# Shaping a nanobody against a Paenibacillus DUF5071 protein

An arginine near the N terminus marks this site on the DUF5071 domain-containing protein from Paenibacillus. Beside it lie a helical surface with acidic and hydrophobic patches and a short, charged loop.

Target sequence, possibly one domain of the protein: MNLRGYLPKDKMDLEGVAHLKTLSSNELIPLIPDLIEWLQDINWPVASELSKLLMPMEDELIPHIKEIVNSNDSQWKYCILSNLVRNFTTRNKVRLKDELMRLSNNPNNEDIKEEIDNLAKEILNSMD

Starting nanobody (VHH): QVQLQESGGGLVQAGSSLRLACAATGSTSSIGSMGWYRQAPGKQRGMVAIIGRIGAKTYADSVKGRFTISRDNAKNTVYLQMNSLKPEDTATYYCHAIQIDLGGSSGSLSTYWGQGTQVTVSS

Structure prediction before any mutation:
């Protein structure tokens, strides 16, 4: 079965996201690299629903999140941190601690404009 | 339109290595993930490895530790280094790519497949 036909067709494709909810976690794993592309802007209609769909897959998301937070795309970082990482278990937040510390202590100018440093500090403080 | 051209397949002994390459040509702006699927006779096509636009990698359990995916974004080319090959790796290997054009108000997604390259691993 070609599971890549389940990918959302555009930013507005909420029906496509609803179809993804019929897939198992194992079926979603190969789709994650492209699903996270739809999280580049928190204001896109599909971003909220995809974040909810992906929340149970914290372990599988970690490698992808590490790449995103190391990128230069501050809006993508914001959506990932606010919609996903902030809601992770403490165990999985700890797996991102080095990245969160770097964002908190060494933000670039665009990260500061998008308040990525403040969001990273919030997440770090929640790890008690 | 994007065209995908695979290369690097062949017949090898178990324990050997091969390196597959897949070059994307045509209208290659906004290429998202690229990757490899494989299909053995009588089986469904299955994911082997996928690499996202920014470098995050996903592997099938059966190839973890033996296969390494990489990409060169300047060349729009994805590679699969296959080490410690086993007879069960015998399959046609298909390149796959997603193109996500985020420049418009709604965005769009297209998918592409290569024609496949045969990998045969004898015992």
């Amino acid at each position: 079965m070609n599971l890549r036909g389940y990918l959302p067709k555009d930013k507005m494709d909420l029906e496509g996201v609803a179809h993804l909810k019929t897939l198992s976690s194992n079926e979603l794993i190969p789709l994650i690299p492209d699903l996270i592309e739809w999280l580049q802007d928190i204001n896109w209609p599909v971003a909220s629903e995809l974040s909810k769909l992906l929340m149970p897959m914290e372990d599988e998301l970690i490698p992808h999140i590490k790449e995103i937070v190391n990128s230069n795309d501050s809006q993508w970082k914001y959506c990932i941190l606010s919609n996903l990482v902030r809601n992770f278990t403490t165990r999985n937040k700890v797996r991102l601690k080095d990245e969160l510390m770097r964002l908190s202590n060494n933000p670039n100018n665009e990260d500061i404009k998008e308040e990525i440093d403040n969001l990273a500090k919030e997440i770090l403080n929640s790890m008690d | 339109q994007v065209q995908l051209q695979e290369s690097g397949g062949g017949l090898v002994q178990a324990g050997s290595s091969l390196r597959l390459a897949c070059a994307a040509t045509g209208s290659t702006s906004s290429i998202g993930s690229m990757g490899w699927y494989r299909q053995a006779p009588g089986k469904q096509r299955g994911m082997v490895a996928i690499i996202g636009r920014i470098g995050a990698k996903t592997y099938a359990d059966s190839v973890k530790g033996r296969f390494t995916i990489s990409r060169d974004n300047a060349k729009n080319t994805v590679y699969l280094q296959m080490n410690s090959l086993k007879p069960e790796d015998t399959a046609t290997y298909y390149c796959h790519a997603i193109q996500i054009d985020l420049g418009g108000s709604s965005g769009s997604l297209s998918t592409y497949w290569g024609q496949g390259t045969q990998v045969t691993v004898s015992s």

The structures and outcomes described here were all computed, and none was measured. Numbering runs sequentially along each chain rather than following an antibody scheme.

At the start, the binder's Ser33 and Tyr37 hydrogen-bonded to target Arg4, with Ser33 also bonding to target Asp34. CDR2 lay against the helices, and CDR3 reached the loop around target Lys11. Each mutant was built on the working design, the best nanobody up to that point.

## CDR3 and the target's N-terminal stretch

Following Thr111Glu, the complex showed improved predicted binding. The threonine in CDR3 had made no steady contact, whereas the glutamate packed against target Asn2, Leu3 and Arg4 and hydrogen-bonded to the backbone of the last two. Its longer reach probably let the carboxylate meet backbone amides at the start of a helix. Some contacts with target Arg4, Asp10 and Lys11 were lost elsewhere, but this became the working design.

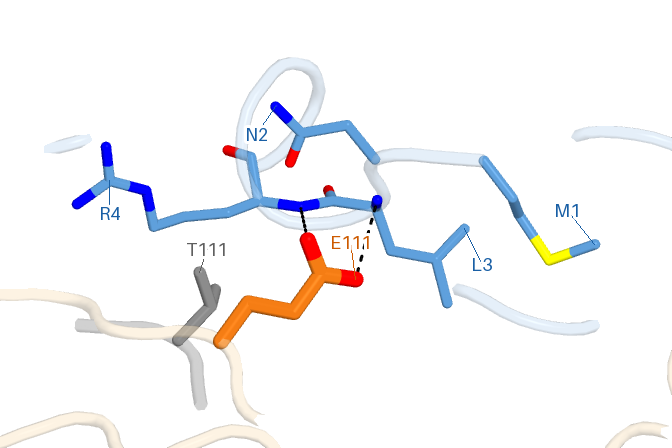
Thr111Glu beside target Met1, Asn2, Leu3 and Arg4, with the old side chain gray, the new one orange and target residues blue. In every panel, a dashed line is a polar contact in that particular model; the text goes by what most predictions agree on, which may be fewer bonds.

The Gly104Phe mutant was predicted to associate less readily than the working design. This CDR3 position gained a backbone hydrogen bond to target Lys11, but the ring found nothing to pack against, and the binder's Ile100 lost contact with target Asp34. Glycine, which may give the loop useful flexibility, stayed.

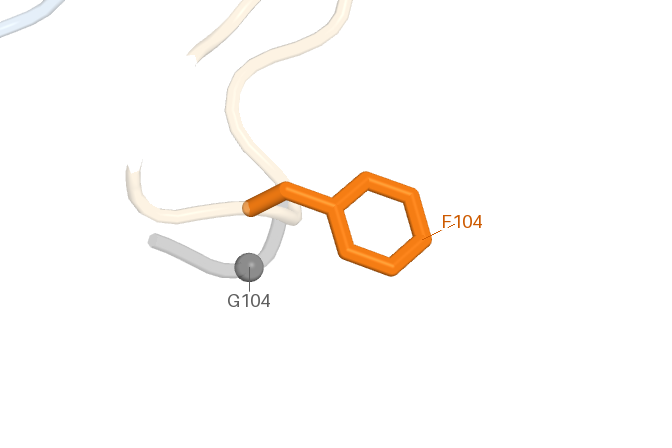
Gly104Phe, with no target residue near enough to be drawn.

## CDR1 and CDR2 on the helical surface

With Gly32Val/Thr58Ile, the binder was expected to bind about as tightly. Both original residues had only grazed the target. Val32 in CDR1 now packed against target Glu37, and Ile58 in CDR2 against target Ile29, Pro33 and His64. Losses elsewhere, including the binder's Ser33 backbone bond to target Asp34, may have offset the gains. Neither mutation was kept.

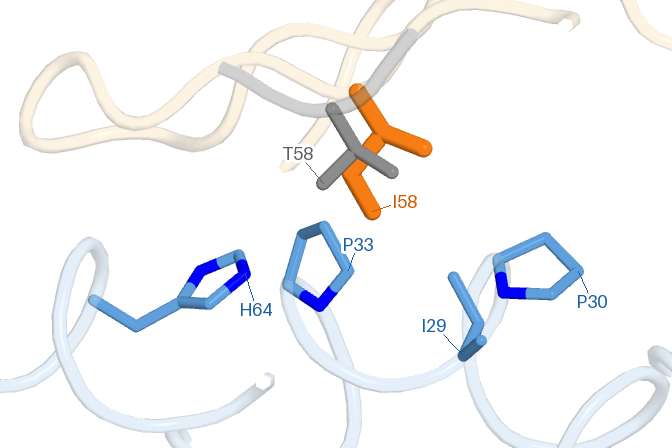
Thr58Ile among target Ile29, Pro30, Pro33 and His64.

Following Ser33Thr/Thr58Asp, predicted binding was severely impaired, and the pair was discarded. The mutant could not be placed reliably on the target, so its contacts are unknown. Threonine might crowd the spot where serine bonded to target Asp34, or aspartate might suit the neighborhood of target Ile29 poorly. The two effects cannot be separated.

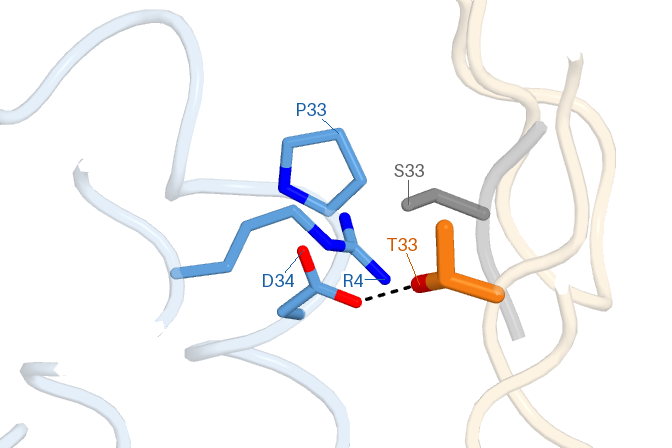
Ser33Thr near target Arg4, Pro33 and Asp34.

## The CDR3 tip and the lysine loop

The Ser106Leu mutant was predicted to associate more readily and became the working design. Serine had no steady contact by this stage. Leucine packed against target Asp10 and restored a backbone-to-backbone hydrogen bond with target Lys11, while the binder's Tyr37 gained packing on target Leu3. The added packing may have steadied the two loops against each other.

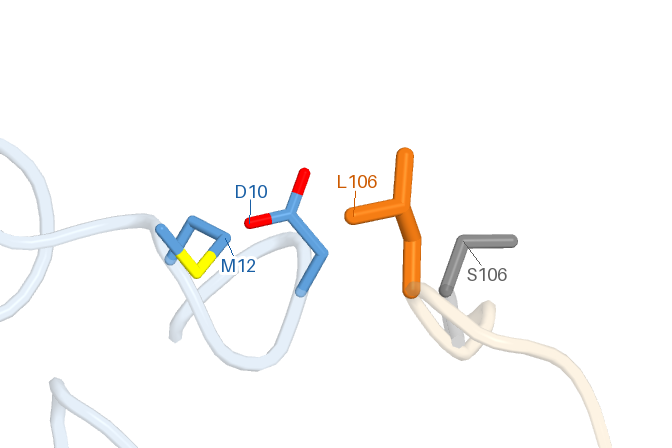
Ser106Leu next to target Asp10 and Met12.

With Ser108Tyr, the binder was expected to bind less tightly. Serine had brushed target Lys9, and tyrosine made no steady contact at all. The contacts offer little explanation for the loss, and serine was retained.

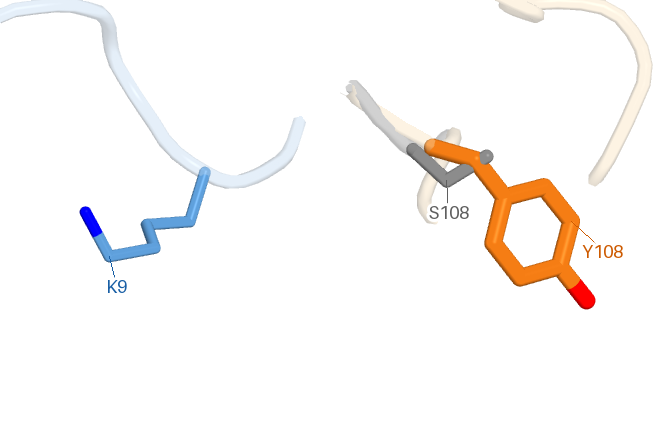
Ser108Tyr near target Lys9.

## CDR2 against the helices

Following Ile54Val, the complex showed impaired predicted binding. Isoleucine had packed against target Glu67, Ile68 and Trp76. Valine, one carbon smaller, no longer reached Ile68 and probably left this hydrophobic patch underfilled. Binder contacts with target Met1 and Leu3 also disappeared, and the mutation was dropped.

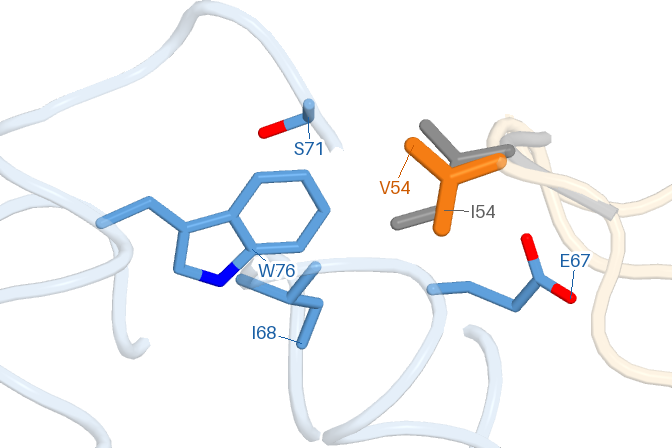
Ile54Val facing target Glu67, Ile68, Ser71 and Trp76.

The Gly52Arg mutant was predicted to associate far less readily and was set aside. Glycine had just touched target Pro33, and with arginine no trustworthy complex emerged. A plausible reading is that CDR2 lies too close to the helix here to admit a long, charged side chain.

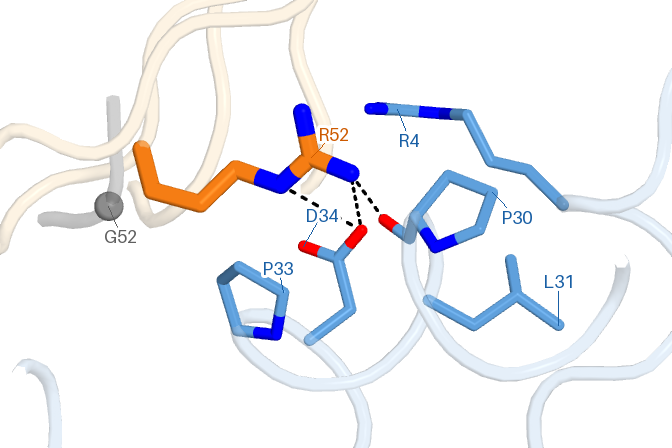
Gly52Arg near target Arg4, Pro30, Pro33 and Asp34.

## Around target Asp34 and Asp10

With Ile100Lys/Leu106Thr, the binder was expected to bind much less tightly. In CDR3, Ile100 had packed against target Asp34 and Glu37. Lysine kept the Asp34 contact and bonded to its backbone, but lost Glu37 and formed no salt bridge with either acid. Thr106 only grazed target Asp10 and lacked the backbone bond to target Lys11. Either mutation could have been responsible, and neither was kept.

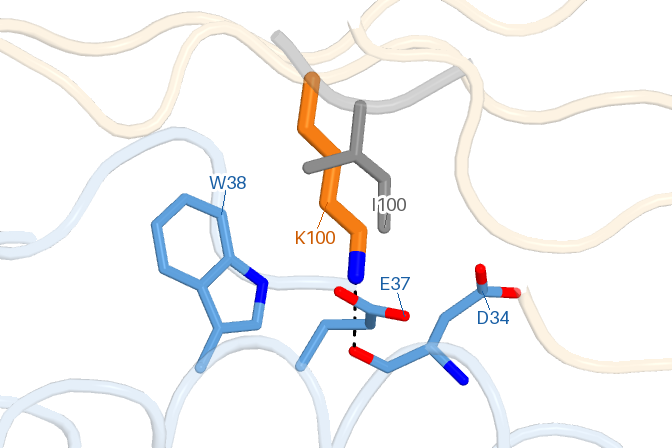
Ile100Lys beside target Asp34, Glu37 and Trp38.

Following Ser33Leu/Ile50Tyr, predicted binding fell sharply, with no dependable model of the complex. Leucine lacks the hydroxyl that Ser33 offered target Asp34, and tyrosine may be too large where CDR2's Ile50 rested on target Pro30 and Pro33. Both explanations remained conjecture, and the working design stood.

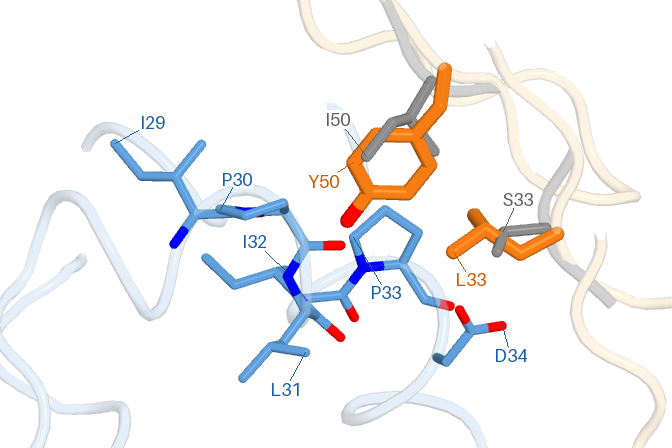
Ser33Leu/Ile50Tyr laid onto the earlier design's pose, near target Pro30, Pro33 and Asp34.

The Leu106His mutant was predicted to associate far less readily. Histidine preserved leucine's contacts with target Asp10 and Lys11 and added packing on target Met12, so the local contacts do not explain the drop. Farther away, the binder's Tyr37 and His96 lost their packing on the target's Met1–Leu3 stretch, which may have contributed. Leucine stayed.

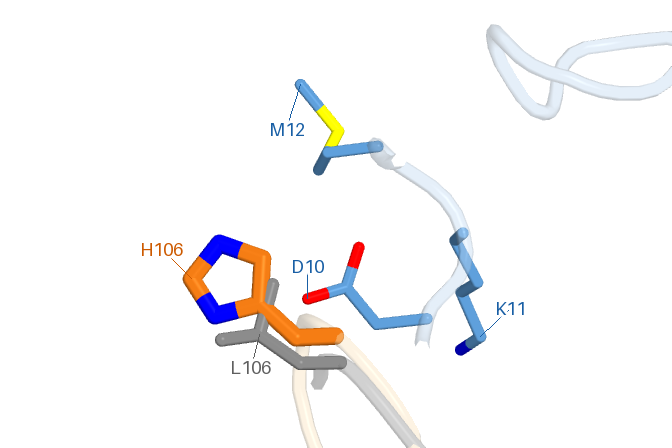
Leu106His beside target Asp10, Lys11 and Met12.

## The tryptophan patch and the CDR3 contacts

With Ile54Leu/Leu106Ser, the binder was expected to bind less tightly. Leu54 kept isoleucine's partners, target Glu67, Ile68 and Trp76, and the binder's Ala56 gained contact with target Pro63. Ser106 gave up firm packing on target Asp10 and the backbone bond to target Lys11. That reversion was the likelier cause, since it undid an earlier gain. The pair was not adopted.

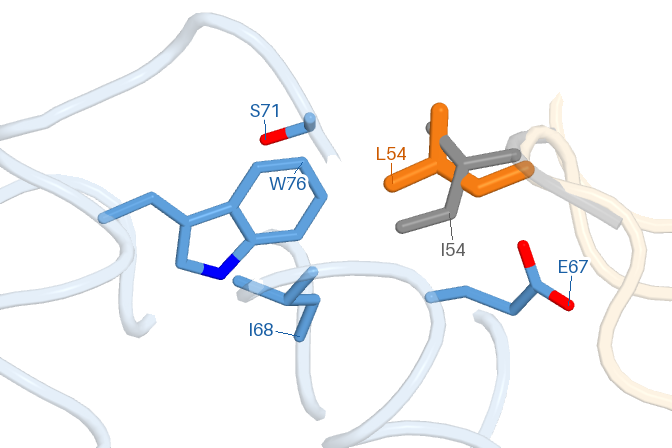
Ile54Leu facing target Glu67, Ile68, Ser71 and Trp76.

Following Glu111Asp, the complex showed impaired predicted binding. Aspartate formed a salt bridge with target Arg4 but lost glutamate's backbone hydrogen bonds and its packing on target Leu3. Reaching the backbone apparently mattered more than pairing charges, and glutamate was retained.

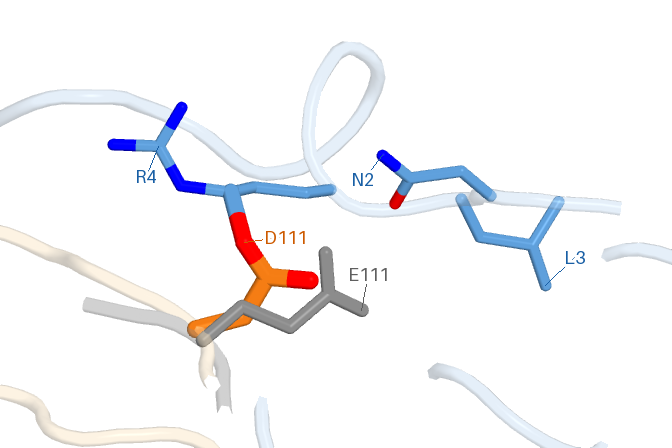
Glu111Asp beside target Asn2, Leu3 and Arg4.

The Ile54Leu/Leu109Ala mutant was predicted to associate more readily, and both mutations entered the working design. Leu54 again covered target Glu67, Ile68 and Trp76, with the binder's Ala56 reaching target Pro63. In CDR3, Ala109 kept a backbone bond to target Arg4 and packed against that residue instead of target Leu7. The smaller side chain may have let the loop settle closer, but neither mutation was tested alone, so neither can take the credit.

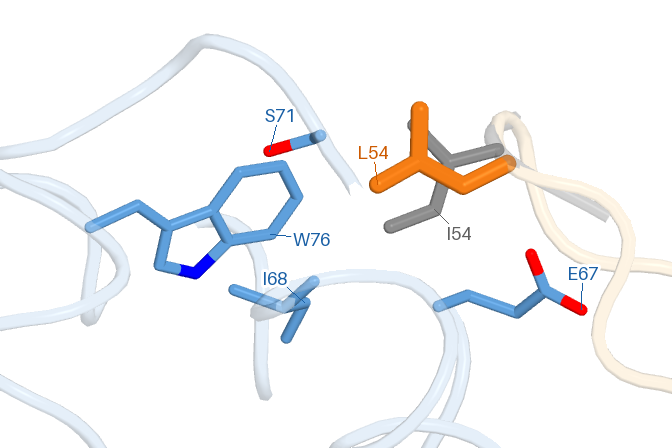
Ile54Leu, from the Ile54Leu/Leu109Ala mutant, among target Glu67, Ile68, Ser71 and Trp76.

With Leu54Tyr, the binder was expected to bind much less tightly. Of leucine's partners, tyrosine kept only target Trp76, and the binder's neighboring Arg53 lost its own contact with that tryptophan. The rigid ring probably could not fit where leucine had sat, and it was rejected.

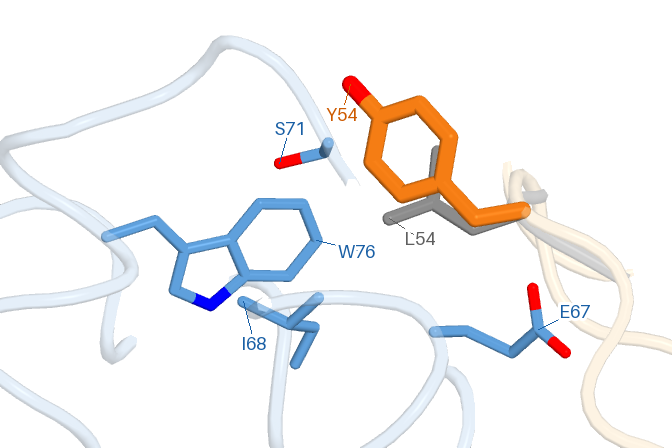
Leu54Tyr near target Glu67, Ile68, Ser71 and Trp76.

Following Leu54Lys, predicted binding was impaired. Lysine packed against target Glu67, Ser71 and Trp76 but missed Ile68 and made no salt bridge with Glu67. The binder's Arg53 again lost target Trp76. Like valine and tyrosine, lysine failed to touch Ile68, suggesting that this hydrophobic contact mattered. Leucine remained.

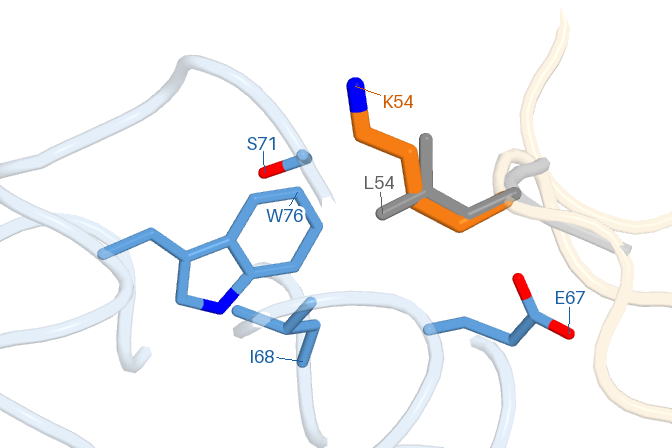
Leu54Lys near target Glu67, Ile68, Ser71 and Trp76.

## The lysine loop and the central helix

The Leu106Tyr mutant was predicted to associate about as readily and was not adopted. Tyrosine kept the contacts with target Asp10 and Lys11 and added target Met12, while the binder's Met47 gained packing on target Ile29. Histidine had made the same local contacts and fared much worse, so those contacts alone could not explain this position's preferences.

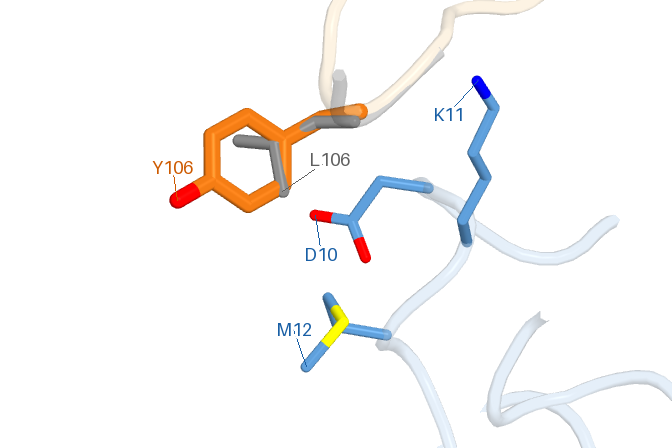
Leu106Tyr beside target Asp10, Lys11 and Met12.

With Ser33Lys, the binder was expected to bind much less tightly, and no reliable binding arrangement was found. A positive charge might seem suited to target Asp34, but serine had bonded to it at close range, where lysine probably lacked room. Serine stayed, as every mutant that replaced it had failed to give a convincing complex.

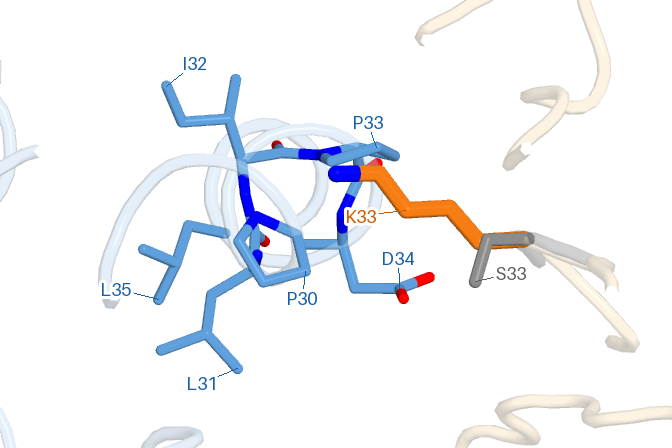
Ser33Lys laid onto the earlier design's pose, near target Pro30, Pro33 and Asp34.

## The assembled interface

The best design overall carried Ile54Leu/Ser106Leu/Leu109Ala/Thr111Glu. It was predicted to bind far better than the starting nanobody, with a confidently modelled interface.

Final sequence: QVQLQESGGGLVQAGSSLRLACAATGSTSSIGSMGWYRQAPGKQRGMVAIIGRLGAKTYADSVKGRFTISRDNAKNTVYLQMNSLKPEDTATYYCHAIQIDLGGSLGSASEYWGQGTQVTVSS

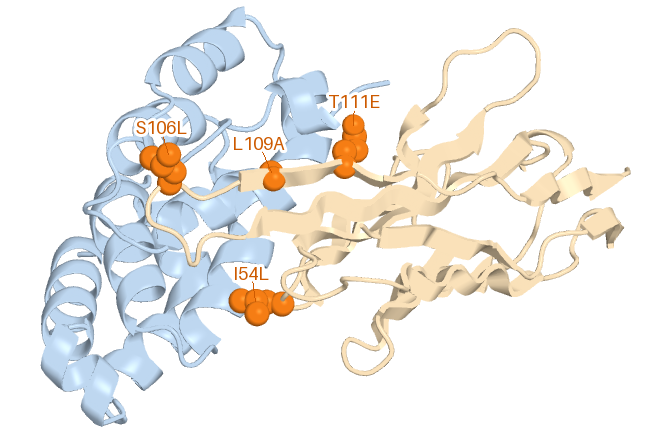
The whole final complex, with the target pale blue, the binder pale orange and the side chains that differ from the start as orange spheres.

The predictions favored a glutamate at binder position 111, long enough to reach the backbone of target Leu3 and Arg4. At binder position 54 they favored leucine or isoleucine covering target Ile68 and Trp76. At position 106, leucine or tyrosine worked, packing on target Asp10 while the backbone bonded to target Lys11. Ala109 was favored in combination with Leu54.

The models also favored keeping the binder's small residues: Ser33 against target Asp34, Gly52 beside target Pro33, and Gly104 and Ser108 in CDR3. The binder's Ile50, Arg53 and Ile100 supplied further contacts along the helices, although none was tested alone. The predictions argued against bulk at those small positions, valine, tyrosine or lysine at 54, histidine at 106, and charges chosen only because an opposite charge lay nearby.